# Mutating a minibinder against O-acetyl-ADP-ribose deacetylase

The target is O-acetyl-ADP-ribose deacetylase (Regulator of RNase III), a Macro domain protein from Actinomycetes.

Target sequence: MIVQGSGDLLDADVDALVNAVNCVGVMGKGLALQFKQRFPGYFAAYAAACAAGEVRLGQVHVVSLDRCFISFPTKGHFRSRSKLSDVASGLDDLVRVIDSLGLRSVAVPPLGAGLGGLSWADVEPLIAAKLGPLDATVLVYRPENAVRLGL

Starting binder sequence: SERARLLRREASLERQIASIERQIAEYKRKKAASRGVSGALYKRFTDTVAALIIELTDVDTQLAETQAALAAL

Structure prediction before any mutation:
Amino acid sequence: MIVQGSGDLLDADVDALVNAVNCVGVMGKGLALQFKQRFPGYFAAYAAACAAGEVRLGQVHVVSLDRCFISFPTKGHFRSRSKLSDVASGLDDLVRVIDSLGLRSVAVPPLGAGLGGLSWADVEPLIAAKLGPLDATVLVYRPENAVRLGL
Amino acid sequence: SERARLLRREASLERQIASIERQIAEYKRKKAASRGVSGALYKRFTDTVAALIIELTDVDTQLAETQAALAAL
């Protein structure tokens, strides 16, 4: 079930927070920088996973700490643009992970529609199609909300 | 001028990013070559790549800040 997220994604009362990431390991701008600043242990684990080659387009990467963090790669490099096909593949894997971990709620950012350069008009229907059928509550944040509230 | 100073800083940060990325690529090659040969070297090179990623993140943030300052002029 999809619900429009409001407020700061980082403060959402959900089982897992999803972060839009690259495969290099850089969290230098936008929402990703906010994740690094707020959850430095998560950033360290993500950077180590990238160094180990464990973060790849089309798959999500789970970090379980005091919270469950799900890194969703939307680009191979932090300067690259996103492709809808990579977002679609990543959403398929996110569905698999939500089911396998029994997550009842997740907060999802505008995957690839921020710094990745995809149109939200293209990404939103894809998120709705892939995640809408889930029983889990999916809080979907729009580009403006995620960027503004993370300051 | 302020604009000229910020443009020089931007160029310097871009060079740092390129240098760090070359080092990451080098250590990723060393990491791959050590797989199945030496677990100790594999771990050391993986840790080196992780440390370089952390440095790269800091430089990328500084670049973003410099670009924001340029846009505000």

Every structure and binding outcome described here is a computational prediction, not a measurement.

## Candidate 1: E14Q

The starting design is the first running best. On its first helix, E14 forms a salt bridge with target R79. E14Q in the binder, when compared with the running best, produces far looser predicted binding.

The variant cannot be placed reliably on the target. Glutamine has nearly the shape of glutamate, so it probably gives up the charge attraction while offering little in return. E14 stays.

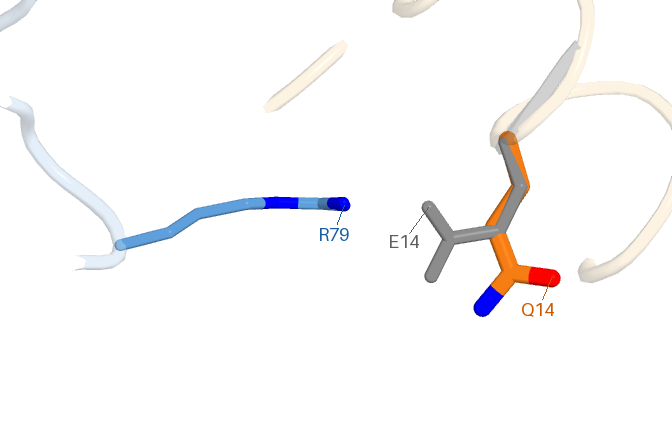
E14Q beside target R79, laid onto the earlier design's pose, with the old side chain gray, the new one orange and the target blue. Only one of the repeated predictions is pictured each time, with dashes for its possible hydrogen bonds; the description keeps to bonds found in a majority of the models.

## Candidate 2: T57F

On the binder's second helix, T57 nestles among target V26, M27, K36 and F43. Predicted engagement of the target by the T57F variant wanes sharply.

No trustworthy complex emerges. An aromatic ring is probably too large for a space where threonine already touches its neighbors, and the mutation is dropped.

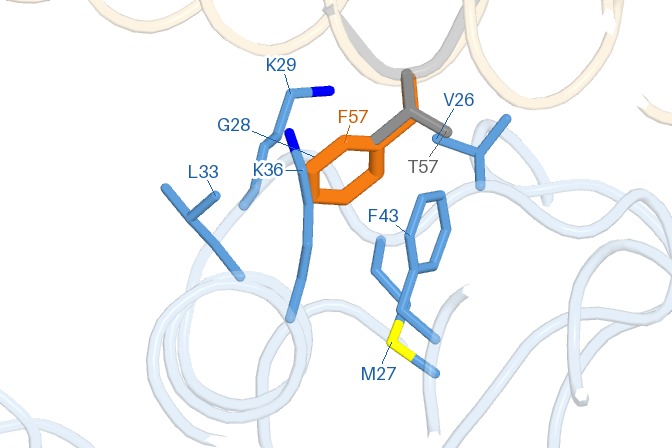
T57F on the earlier design's pose, among target residues including V26, M27, K36 and F43.

## Candidate 3: D60N

Binder D60, on the second helix, rests against target V26 and F78 and forms a salt bridge with K29. With D60N in place, the binder is predicted to underperform the running best by a wide margin.

Its position on the target becomes uncertain. The neutral amide likely forfeits the attraction to the lysine without adding nonpolar surface. D60 is kept.

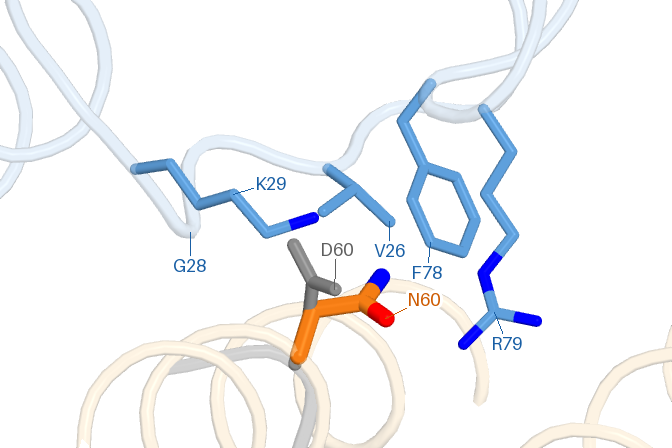
D60N overlaid on the earlier design's pose, near target V26, K29 and F78.

## Candidate 4: A64M

Farther along the second helix, binder A64 touches target K29. The binder with A64M falls far below the running best in predicted binding.

The prediction settles on no clear arrangement. A long methionine may crowd target K29 and disturb its pairing with binder D60. Alanine remains.

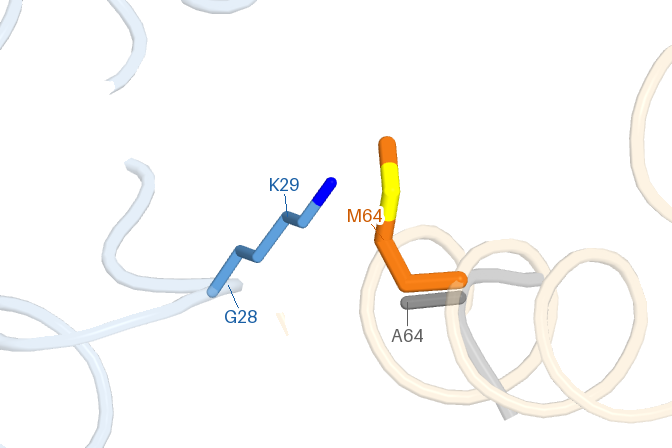
A64M next to target G28 and K29.

## Candidate 5: D58L

Binder D58, also on the second helix, makes a salt bridge with target K36. Compared with the running best, D58L produces much looser computed binding.

There is no dependable structure to inspect, but leucine cannot pair with a charge and is presumably a poor neighbor for the tip of a lysine. The mutation is set aside.

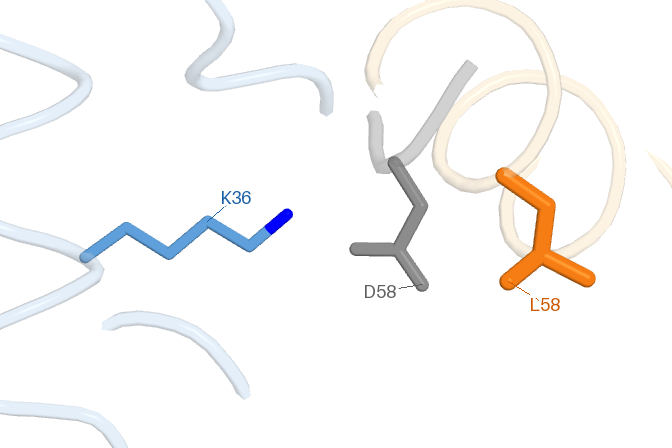
D58L with target K36.

## Candidate 6: K31N and I53T

On the first helix, binder K31 hydrogen-bonds to the backbone of target A51 and touches A52. On the second, binder I53 lies against target G25, A47, C50 and A51. Modelled engagement by the K31N and I53T variant drops steeply.

No binding mode can be assigned with confidence. Asparagine may be too short to reach the backbone, and threonine too small and polar for the patch, but their effects cannot be separated. Neither is kept.

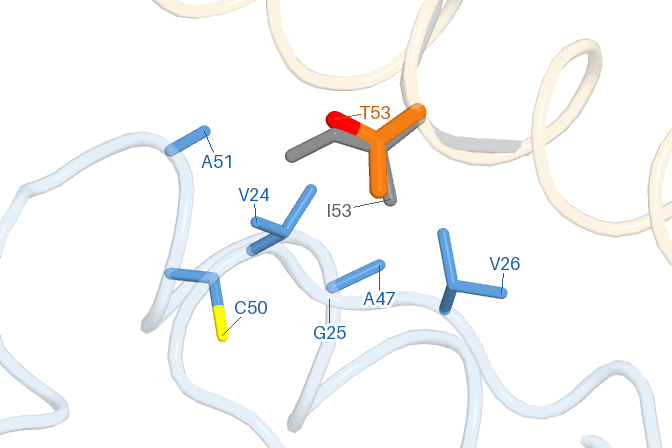
I53T laid onto the earlier design's pose, near target G25, A47, C50 and A51.

## Candidate 7: T57M

This mutation puts a flexible side chain where binder T57 meets target V26, M27, K36 and F43. With T57M in place, the binder is expected to underperform the running best severely.

As with phenylalanine, the placement is unreliable. That both a rigid and a flexible larger residue fare poorly suggests that room is limited. T57 stays.

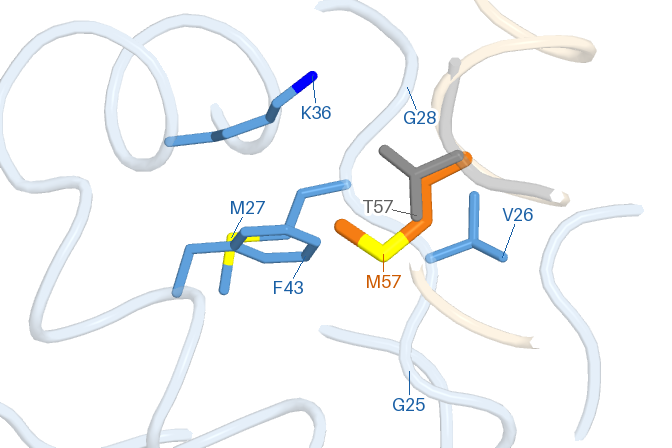
T57M superimposed on the earlier design's pose, with target V26, M27, K36 and F43.

## Candidate 8: T61A

Binder T61, on the second helix, hydrogen-bonds to the backbone of target G28. The binder with T61A is predicted to trail far behind the running best.

The modelled complex is too uncertain to read. Alanine has no hydroxyl, so a bond that holds the helix against this target loop is probably lost. T61 is retained.

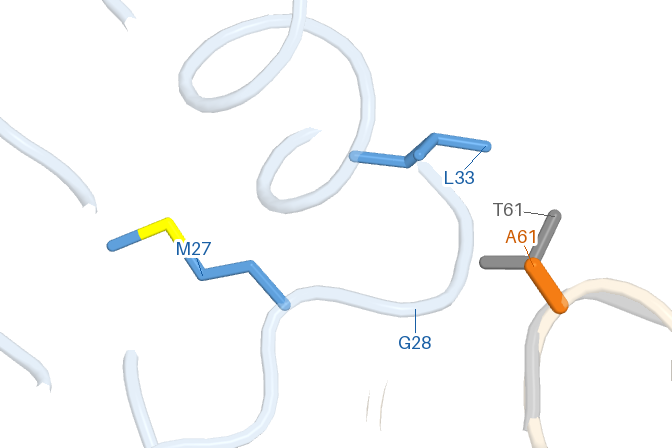
T61A on the earlier design's pose, beside target M27, G28 and L33.

## Candidate 9: E14W and D60I

Binder E14 pairs with target R79, while binder D60 pairs with target K29 and touches V26 and F78. Together, E14W and D60I produce predicted binding about equivalent to that of the running best.

W14 lies against target R79, and I60 against target V26, G28 and F78. Both salt bridges disappear, as does the contact of binder I17 with R79. Nonpolar packing may repay the lost charge attraction in a way the amides could not, though neither mutation is tested alone. The starting design remains the running best.

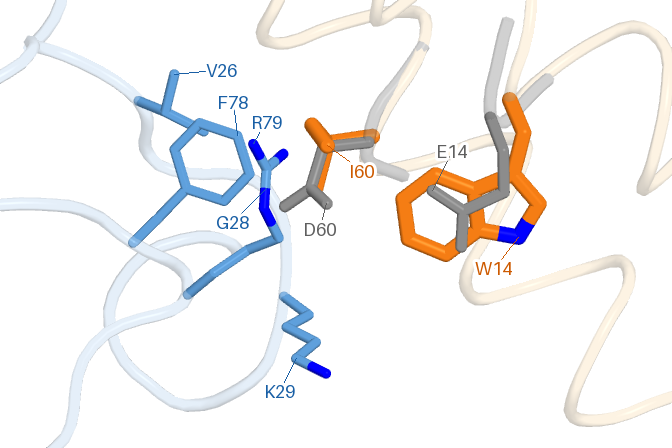
E14W and D60I with target V26, G28, K29, F78 and R79.

## Candidate 10: V49I

Binder V49, on the second helix, touches A51 on a target helix. Predicted engagement of the target by the V49I variant intensifies.

I49 touches the same alanine, so no new partner explains the gain. Its extra carbon may simply make the fit closer. This candidate becomes the running best.

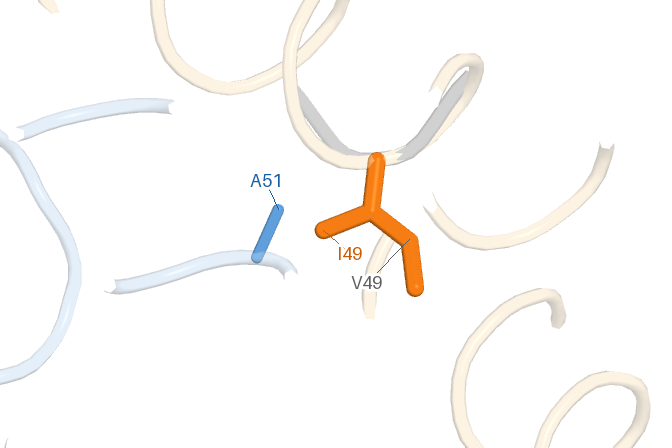
V49I against target A51.

## Candidate 11: A50T and I54F

On the second helix, binder A50 only grazes target A47, A48 and A51, while binder I54 contacts target F43. With A50T and I54F in place, the binder is predicted to outbind the running best.

T50 now sits against target A47 and A48, and F54 spreads across target F43, A44 and A47. Elsewhere, binder D60 gains contact with target G28, and binder I53 loses target C50. The small alanines of this target helix plausibly leave room for larger partners, although the credit cannot be divided. Both mutations are carried forward.

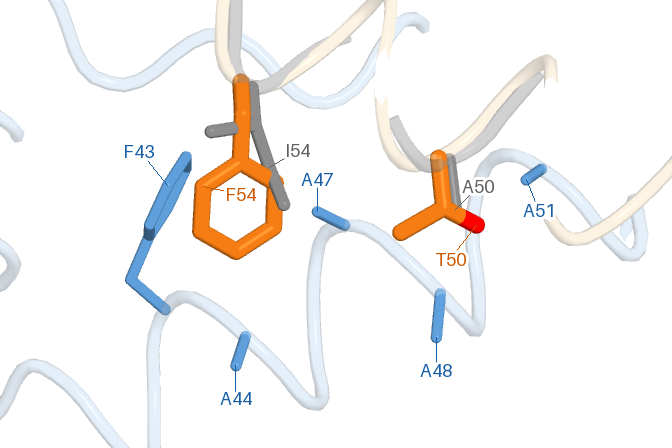
A50T and I54F facing target F43, A44, A47, A48 and A51.

## Candidate 12: I53M and D60S

Binder I53 now covers target G25, A47 and A51. Binder D60 touches target V26, G28 and F78 and pairs with K29. The binder with I53M and D60S greatly underperforms the running best in the prediction.

No credible docking results. Serine supplies neither charge nor much nonpolar surface, and methionine may fit less snugly than branched isoleucine. Either could be responsible, and both are discarded.

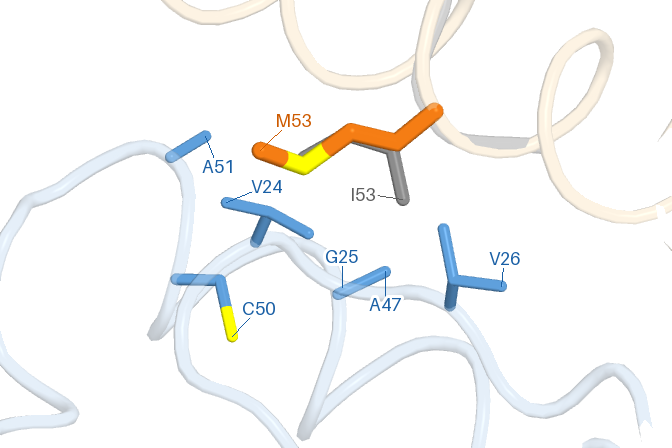
I53M among target residues including G25, A47, C50 and A51.

## Candidate 13: F54G

The ring of binder F54 lies across target F43, A44 and A47. Relative to the running best, F54G produces far looser modelled binding.

G54 scarcely reaches target F43, and a new contact between binder T61 and target G28 does not compensate. Lost hydrophobic packing is the likely cause, and glycine may also destabilize the helix. F54 stays.

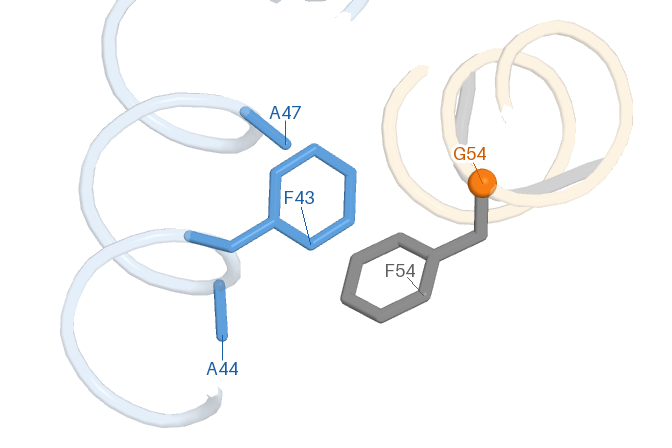
F54G opposite target F43, A44 and A47.

## Candidate 14: K31Q

In the running best, binder K31 hydrogen-bonds to the backbone of target A51. Computed engagement of the target by the K31Q variant strengthens.

Q31 keeps that bond, and binder K28, about a turn away on the first helix, gains hydrogen bonds to the backbone of target C50 and A51. The benefit may be indirect, with a neutral neighbor letting K28 approach the end of the target helix. K31Q joins the running best.

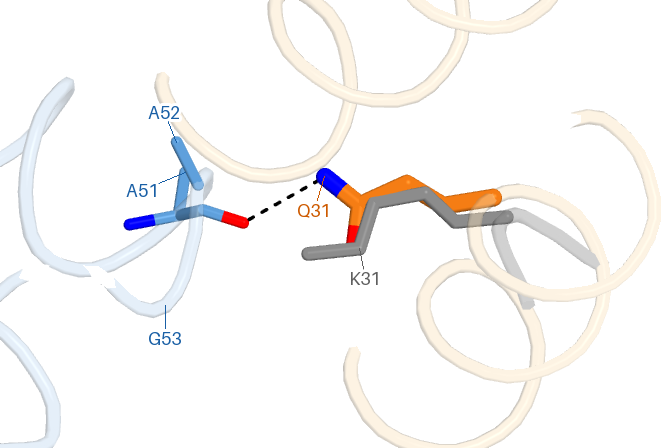
K31Q near target A51, A52 and G53.

## Candidate 15: T46Q

Binder T46, on the second helix, rests on target A51 and A52. With T46Q in place, the binder is expected to underperform the running best.

Q46 touches the same residues, so the contacts do not explain the loss. A longer, more flexible polar chain may cost more to hold against these alanines. T46 is kept.

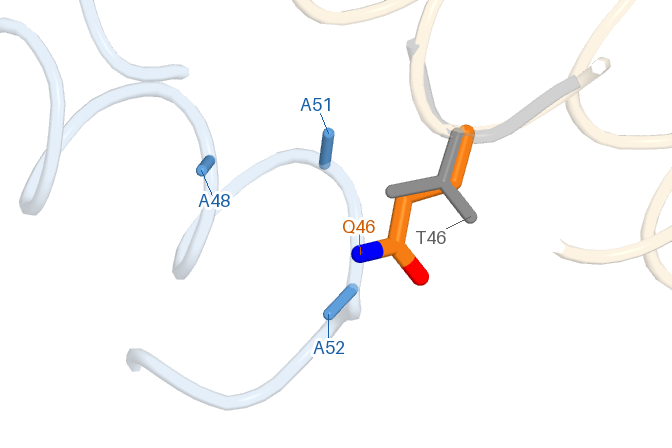
T46Q beside target A48, A51 and A52.

## Candidate 16: L63F

Binder L63, on the second helix, makes only glancing contact with target R79. The binder with L63F roughly matches the running best in predicted binding.

F63 likewise just brushes the arginine, which suggests the position is too peripheral for a ring to help. The mutation is not adopted.

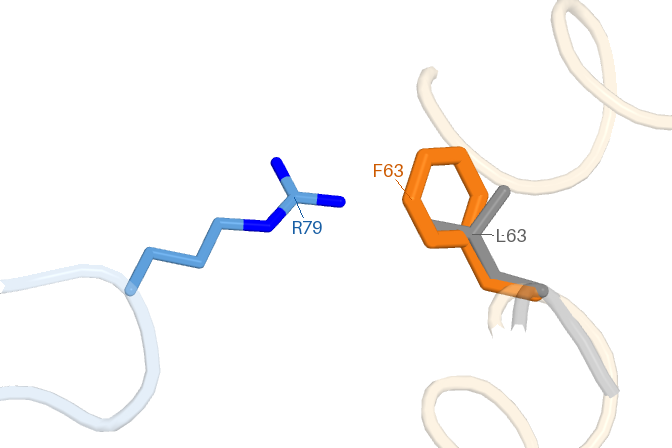
L63F near target R79.

## The resulting design

The best design overall is candidate 14, which carries K31Q, V49I, A50T and I54F. It is predicted to bind far better than the starting design.

Final binder sequence: SERARLLRREASLERQIASIERQIAEYKRKQAASRGVSGALYKRFTDTITALIFELTDVDTQLAETQAALAAL

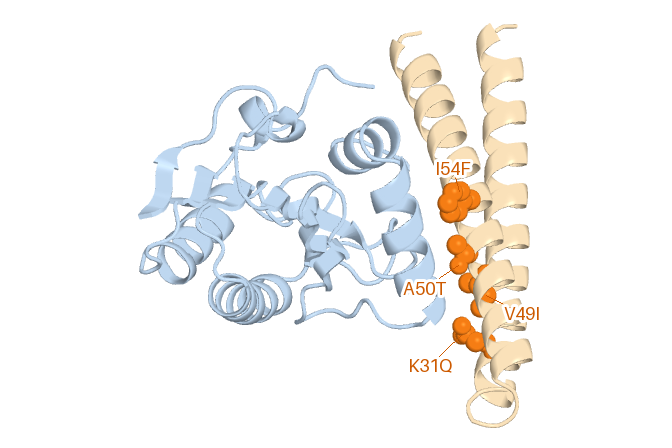
The whole final complex, with the target pale blue, the binder pale orange and the side chains that differ from the start as orange spheres.

## What this target wants from a binder

Along the target helix from F43 to A52, the predictions favor close, largely nonpolar packing from the binder's second helix: isoleucine at 49 and 53, threonine at 46 and 50, and a large hydrophobic residue such as phenylalanine at 54. At the end of that target helix, they favor hydrogen bonds to its backbone from binder K28 and Q31.

At the target's loops and nearby K36, they favor compact binder residues at 57 and 64, a hydroxyl at 61 for target G28, and acids at 14, 58 and 60 to meet target R79, K36 and K29, respectively. Binder W14 with I60 is a comparable alternative to the acids at those positions. Binder E21 and L56 also contact the loops but are untested.

The predictions argue against adding bulk at binder positions 57 or 64, placing glutamine at 46, stripping the side chain from 54, or removing a salt bridge or hydrogen bond with no packing to replace it.